# Mutating a helical minibinder against RNA pyrophosphohydrolase

Target, RNA pyrophosphohydrolase from Comamonadaceae: MTASSPSDPILKACACMVDSRGRLLVFRHPEDGNMQLPKGTIEPGESPEVAVRRELLEESGIDYAGPLQSLGTLDRECEAGVEGNTHRHPQLWHLFLMRAEGRLPETFLHTATGSPEEEGLVFLFRWLEAGESLDDFALPYRQTIERVRAALLLAA

Starting minibinder, 82 residues: SVEEYLELLFKFLIQFLKIYVKKFEETLESYERKKEEASSSESRKEVIEEHIEKVLDLIDGLGNSLEDTREMFEIIREKARQ

Modelled complex:
Amino acid sequence: MTASSPSDPILKACACMVDSRGRLLVFRHPEDGNMQLPKGTIEPGESPEVAVRRELLEESGIDYAGPLQSLGTLDRECEAGVEGNTHRHPQLWHLFLMRAEGRLPETFLHTATGSPEEEGLVFLFRWLEAGESLDDFALPYRQTIERVRAALLLAA
Amino acid sequence: SVEEYLELLFKFLIQFLKIYVKKFEETLESYERKKEEASSSESRKEVIEEHIEKVLDLIDGLGNSLEDTREMFEIIREKARQ
């Protein structure tokens, strides 16, 4: 299997973990004032489902083996200089809804692993309330969270 | 343990403070450069507005991170008192 060409999108898998109250797992990244969801690059030969479980474990320490529900994909065009990007690297985000098993802390810290850019960074996790403002999220995360909220509403 | 979480929380705090110092420095450098490049009163006003907007956004992001960090310190303090 050949490597992706430079014009192909970078494939990302994004973990949308919700608890029994409909709150969403998010974290504060020390390099950015914006909130994020756990997300990372899908590796060659790796399915999006395997990638999302691996990235969640690496970034949050949560070893999730339960069901995944696809929320589809999100196209992200990146241009040089836009939102801090210096290169044109379109991204395709595979979005997965998952439901927390058991009780997780209201907030916690985790030292990220697995990625050279993120190795050793400490992330501060908390739960985003169902009605909480999305002002602290960059656009693709806001779009992702709106899909999560819509999916939870339809399941109610 | 409480001690391990406190150490991680200090690391988190120090990490984002260092990054924000760099962001403020870069914003000042950008302002100084663009101010020298501005040739008119109108373009100087635009440079000022642009860089104040950037700084206010940075202050807001820093404040959000500080508030989250403060809340975590309070949680750790409460656990340590038990």

The site on the target combined a hydrophobic strand surface, including Leu109, Val122 and Leu124, with Arg28 and the loop that follows it through Pro30, Glu31 and Gly33. The binder laid its first helix across the strands and loop, while its second helix reached Arg28, Asp136 and part of the same hydrophobic surface. Both the structures and the effects on binding are computational predictions, not experimental measurements. Each mutant was compared with the parent, meaning the best design up to that point.

1. The F12V mutant was expected to be a weaker binder than the parent. Phe12, on the binder's first helix, had rested against target residues Arg28, Pro30, Val122 and Leu124, bridging the loop and the strands. With valine, the binder could not be placed reliably, perhaps because so short a side chain cannot span that surface.

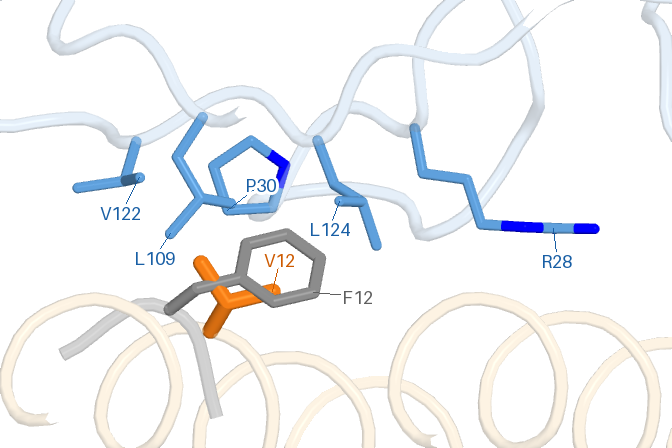
The F12V mutation, with the old side chain in gray, the new one in orange, and target residues Arg28, Pro30, Leu109, Val122 and Leu124 in blue. The close-ups each come from a single predicted structure, whose polar contacts are dashed; a bond that most other predictions lack is treated as absent in the text.

2. F16W came out behind in the prediction. The binder's Phe16, one helical turn beyond Phe12, had lain against target Pro30, whereas the tryptophan mutant had no well-defined binding arrangement. The larger indole ring may have been difficult to accommodate beside the loop.

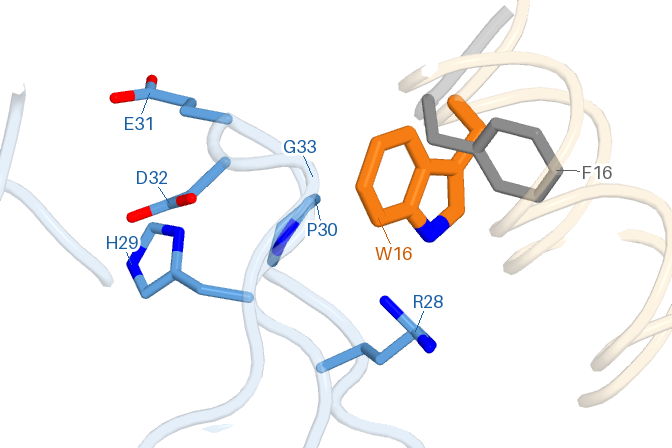
F16W beside the target segment from Arg28 to Gly33.

3. F12I was predicted to be harmful. Isoleucine is larger than valine and strongly hydrophobic, yet it gave no dependable model of the complex. Hydrophobicity alone was apparently insufficient to replace the phenyl ring that had joined target Pro30 to the strand surface.

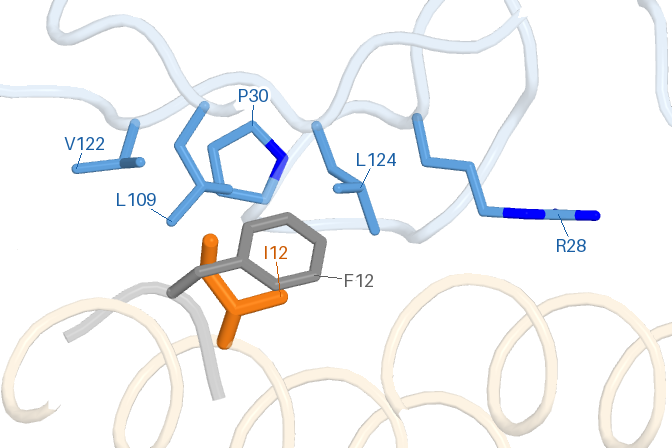
F12I among target residues Arg28, Pro30, Leu109, Val122 and Leu124.

4. F16A came out about level with the parent in the prediction. Alanine still touched target Pro30, as phenylalanine had, which suggested that most of the ring at binder position 16 was dispensable. The mutation offered no clear advantage and was not carried forward.

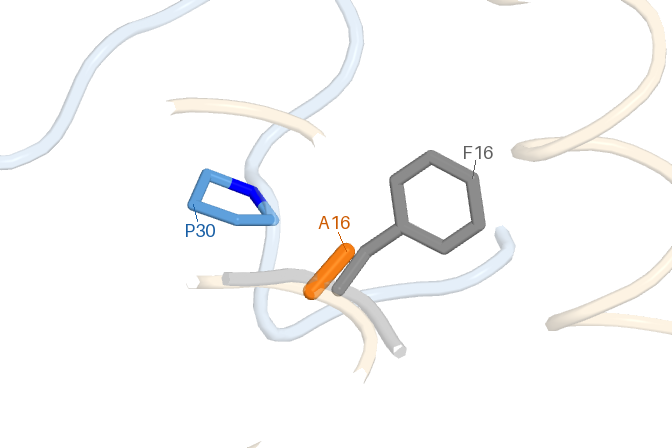
F16A next to target Pro30.

5. The D68W mutant was inferior by the score. Asp68, on the binder's second helix, had formed a salt bridge with target Arg28. Tryptophan removed the negative charge and added considerable bulk, and either change could explain why the binder's placement became uncertain.

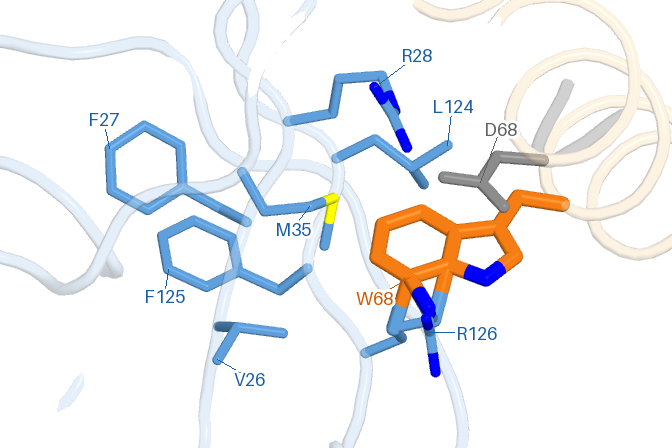
D68W with nearby target residues, including Arg28, Met35, Leu124 and Arg126.

6. K11Q was predicted to be harmless, though it brought no gain. Lys11, on the binder's first helix, had donated a hydrogen bond to the backbone of target Gly120 and leaned on Val122. Glutamine kept only the Val122 contact, implying that the hydrogen bond contributed little. The parent retained lysine.

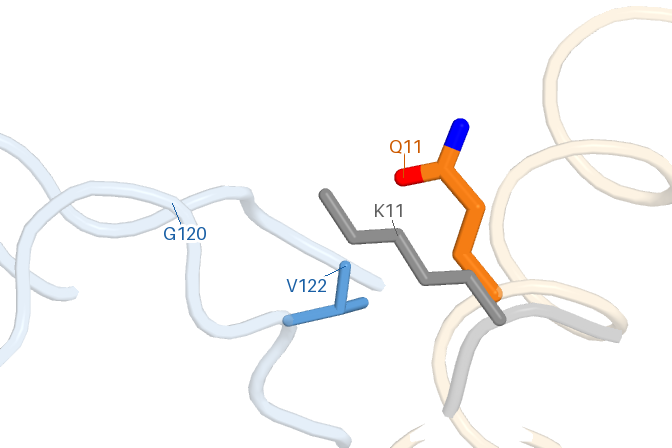
K11Q near target Gly120 and Val122.

7. With L9Y, the design fell behind in the prediction. Leu9 of the binder's first helix had made a hydrophobic contact with target Leu109, but no trustworthy arrangement emerged for the mutant. A long, rigid ring with a polar tip probably suited this spot less well than a compact aliphatic side chain.

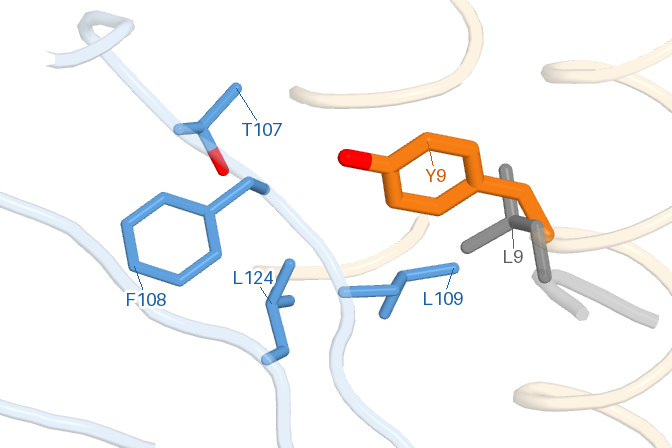
L9Y with target Thr107, Phe108, Leu109 and Leu124.

8. A weaker binder was expected from N64E. Asn64, on the binder's second helix, had been hydrogen-bonded to target Asp136, and the mutant could not be positioned with confidence. Glutamate lacks the donor group of asparagine and would bring a negative charge near the aspartate, making repulsion a plausible cause.

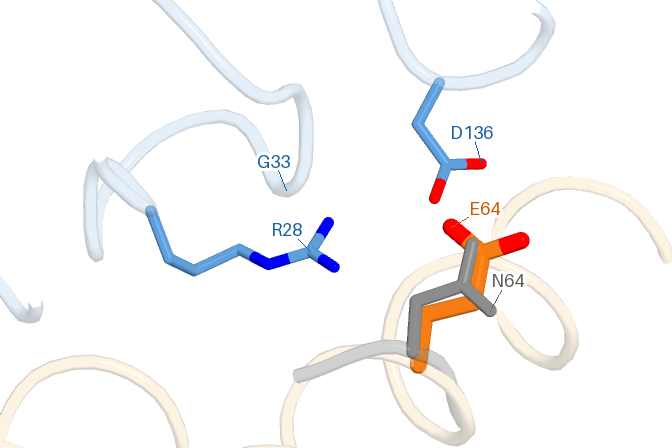
N64E with target Arg28, Gly33 and Asp136.

9. L8F was inferior to the parent by the score. Leu8, on the binder's first helix, had fitted against target Leu109 and Val122. The mutant's contacts could not be established, but a broad, flat ring may have matched these branched side chains less closely than leucine did.

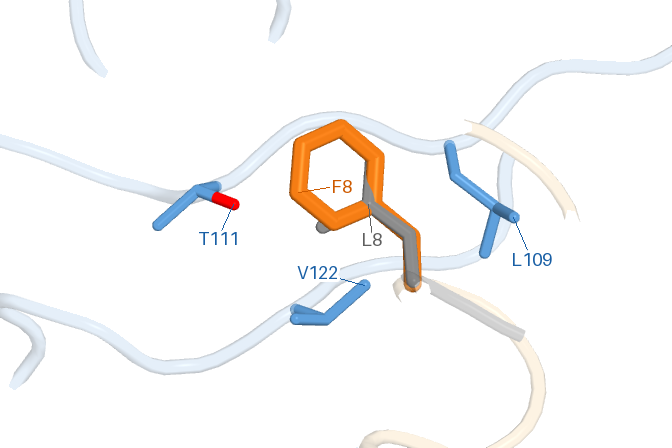
L8F, superimposed on the parent's pose, with target Leu109, Thr111 and Val122.

10. F16V was predicted to be harmful to the parent. In place of the defined contact between binder Phe16 and target Pro30, it gave an uncertain complex. Valine is intermediate in size between alanine and phenylalanine, both of which had been accommodated, and the contacts did not explain the result.

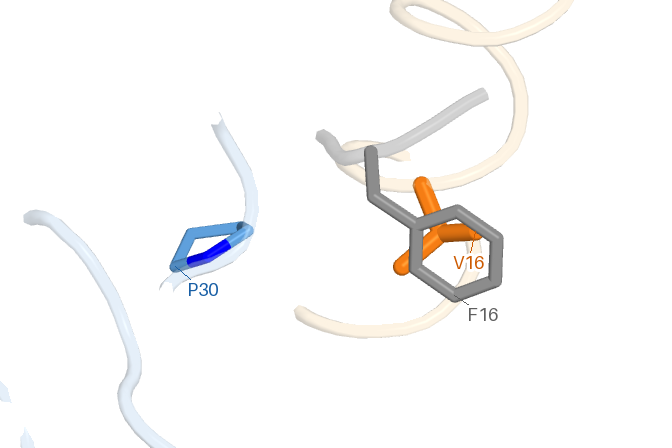
F16V beside target Pro30.

11. E50N left the prediction essentially unchanged. Neither glutamate nor asparagine at this position on the binder's second helix made any persistent contact with the target, so removing the charge presumably had little bearing on the interface. The mutation was not retained.

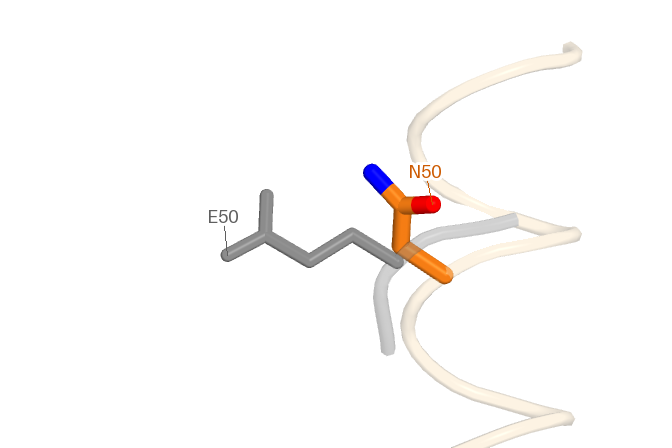
E50N on the binder, with no target residue close enough to be drawn.

12. The D68N mutant came out behind in the prediction. Asparagine is close to aspartate in size and shape but cannot form a salt bridge with target Arg28, and the model gave no settled placement. Together with D68W, this result pointed to the negative charge as the important property of binder Asp68.

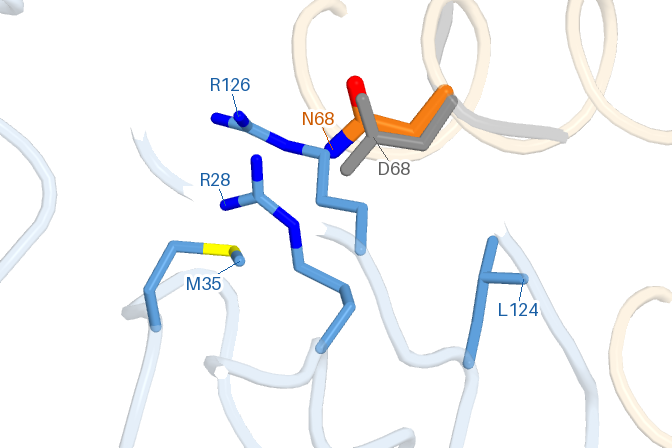
D68N, overlaid on the parent's pose, with target Arg28, Met35, Leu124 and Arg126.

13. The F12E mutant was expected to be a far weaker binder. The ring that had covered target Pro30, Val122 and Leu124 gave way to a carboxylate, and no credible complex resulted. Although target Arg28 offered a nearby positive charge, the cost of burying an acid against hydrophobic residues probably outweighed any attraction.

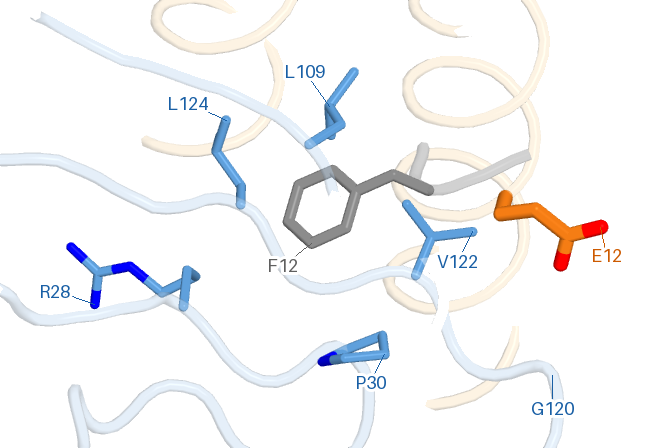
F12E, placed in the parent's pose, with target residues including Arg28, Pro30, Val122 and Leu124.

14. F12M was also predicted to be harmful. Methionine is long, flexible and nonpolar, but it left the binding arrangement unresolved, as valine and isoleucine had. The series suggested that the surface formed by target Arg28, Pro30, Val122 and Leu124 preferred the flat aromatic face of phenylalanine.

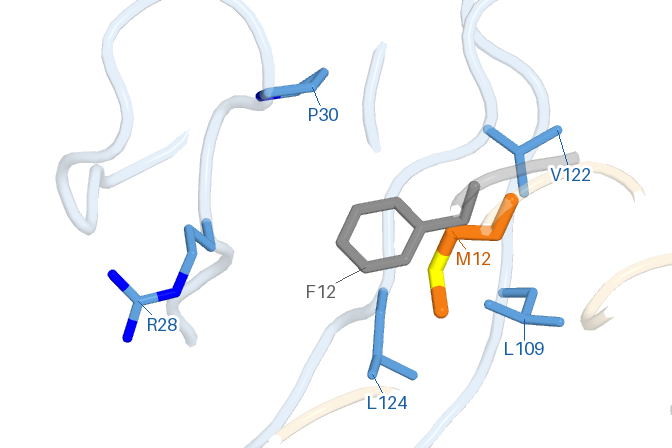
F12M among target Arg28, Pro30, Leu109, Val122 and Leu124.

15. F16M was roughly equivalent to the parent by the score. Methionine preserved the contact with target Pro30, supporting the inference from alanine that binder position 16 did not require an aromatic ring. The starting design remained the parent.

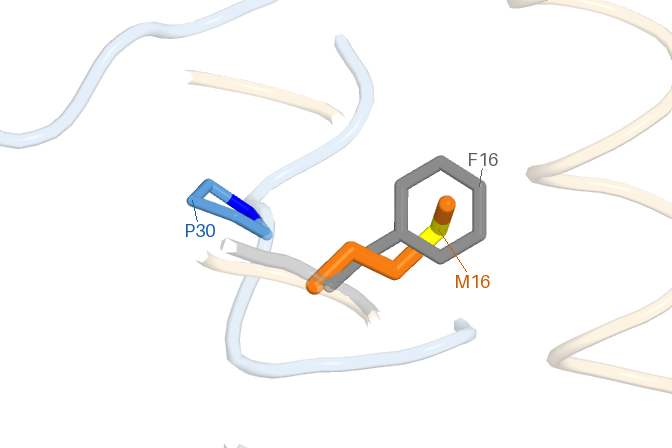
F16M next to target Pro30.

16. I19Y came out far ahead in the prediction, and this mutant became the parent. Ile19, on the binder's first helix, had touched target Pro30 and Glu31. Tyrosine gave up the Pro30 contact but lay against Glu31 and formed a hydrogen bond to its backbone. The gain plausibly arose because tyrosine offers an exposed loop both a packing surface and a hydroxyl group, whereas the isoleucine side chain cannot hydrogen-bond. Elsewhere, binder Lys11 lost its hydrogen bond to target Gly120, which K11Q had already suggested was expendable.

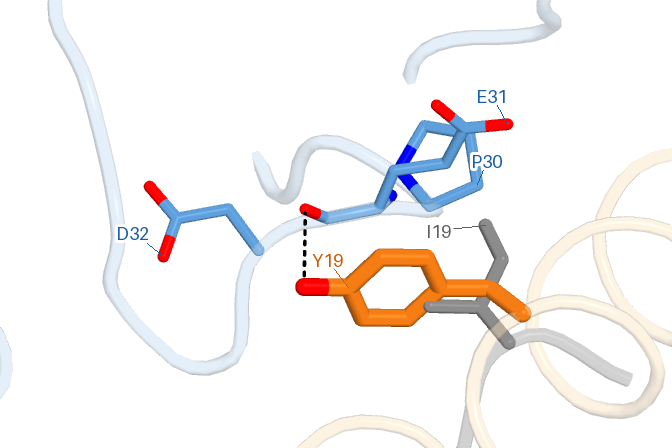
I19Y with target Pro30, Glu31 and Asp32.

17. F16V, made in the parent carrying Tyr19, was predicted to be helpful and was kept. Valine maintained the contact that phenylalanine had made with target Pro30, while binder Phe12 lost a contact with target Leu109 that it had made in this parent. These changes did not account for the gain. The same mutation had been unfavorable alongside Ile19, so its effect depended on the residue about one helical turn away. Possibly Tyr19 secured the helix against the loop in a way that let valine fit better.

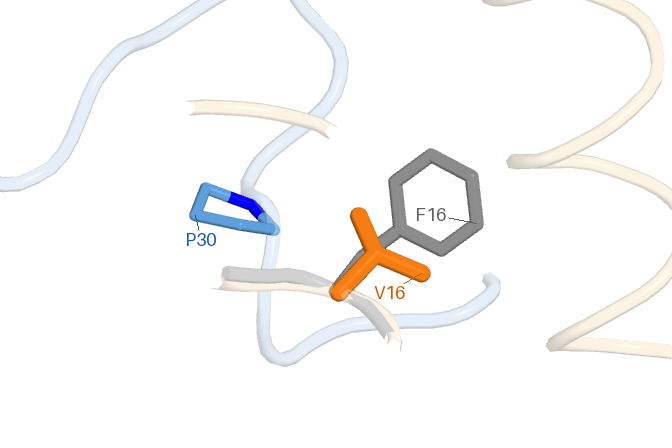
F16V in the Tyr19 parent, beside target Pro30.

The best design overall was F16V+I19Y, which had a confidently modeled interface and was expected to be a much stronger binder than the starting design.

Final minibinder: SVEEYLELLFKFLIQVLKYYVKKFEETLESYERKKEEASSSESRKEVIEEHIEKVLDLIDGLGNSLEDTREMFEIIREKARQ

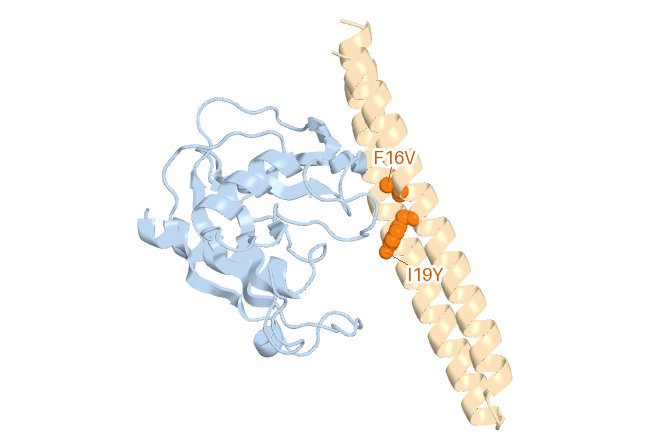
The whole final complex, with the target in pale blue, the binder in pale orange, and the mutated side chains Val16 and Tyr19 as orange spheres.

Against this target, the predictions favored a closely fitted hydrophobic center on the binder's first helix. Phe12 spanned target Arg28, Pro30, Val122 and Leu124, and none of the replacements tried matched it. Beside it, Leu8 and Leu9 covered target Leu109 and were preferred to the aromatic residues tested there. Binder Tyr5 and Met72 extended the packing over the strands, although neither was varied.

Around that center, the predictions favored polar groups with suitable partners, chiefly Tyr19 for the backbone of target Glu31 and negatively charged Asp68 for target Arg28. Binder Gln15 also hydrogen-bonded to the target backbone at Gly120 and Val122, and Tyr20 did so at Gly33, but their contributions were not tested. Binder positions 11 and 50 each tolerated a neutral amide. Position 16 accepted several nonpolar side chains against target Pro30, with valine favored only when Tyr19 was present.

The changes to avoid in the binder, by these predictions, were an aliphatic residue or especially an acid at position 12, bulkier aromatic side chains at positions 8, 9 and 16, and loss of the charge at position 68. Glutamate at position 64 was also disfavored, even though the final design did without the hydrogen bond from Asn64 to target Asp136.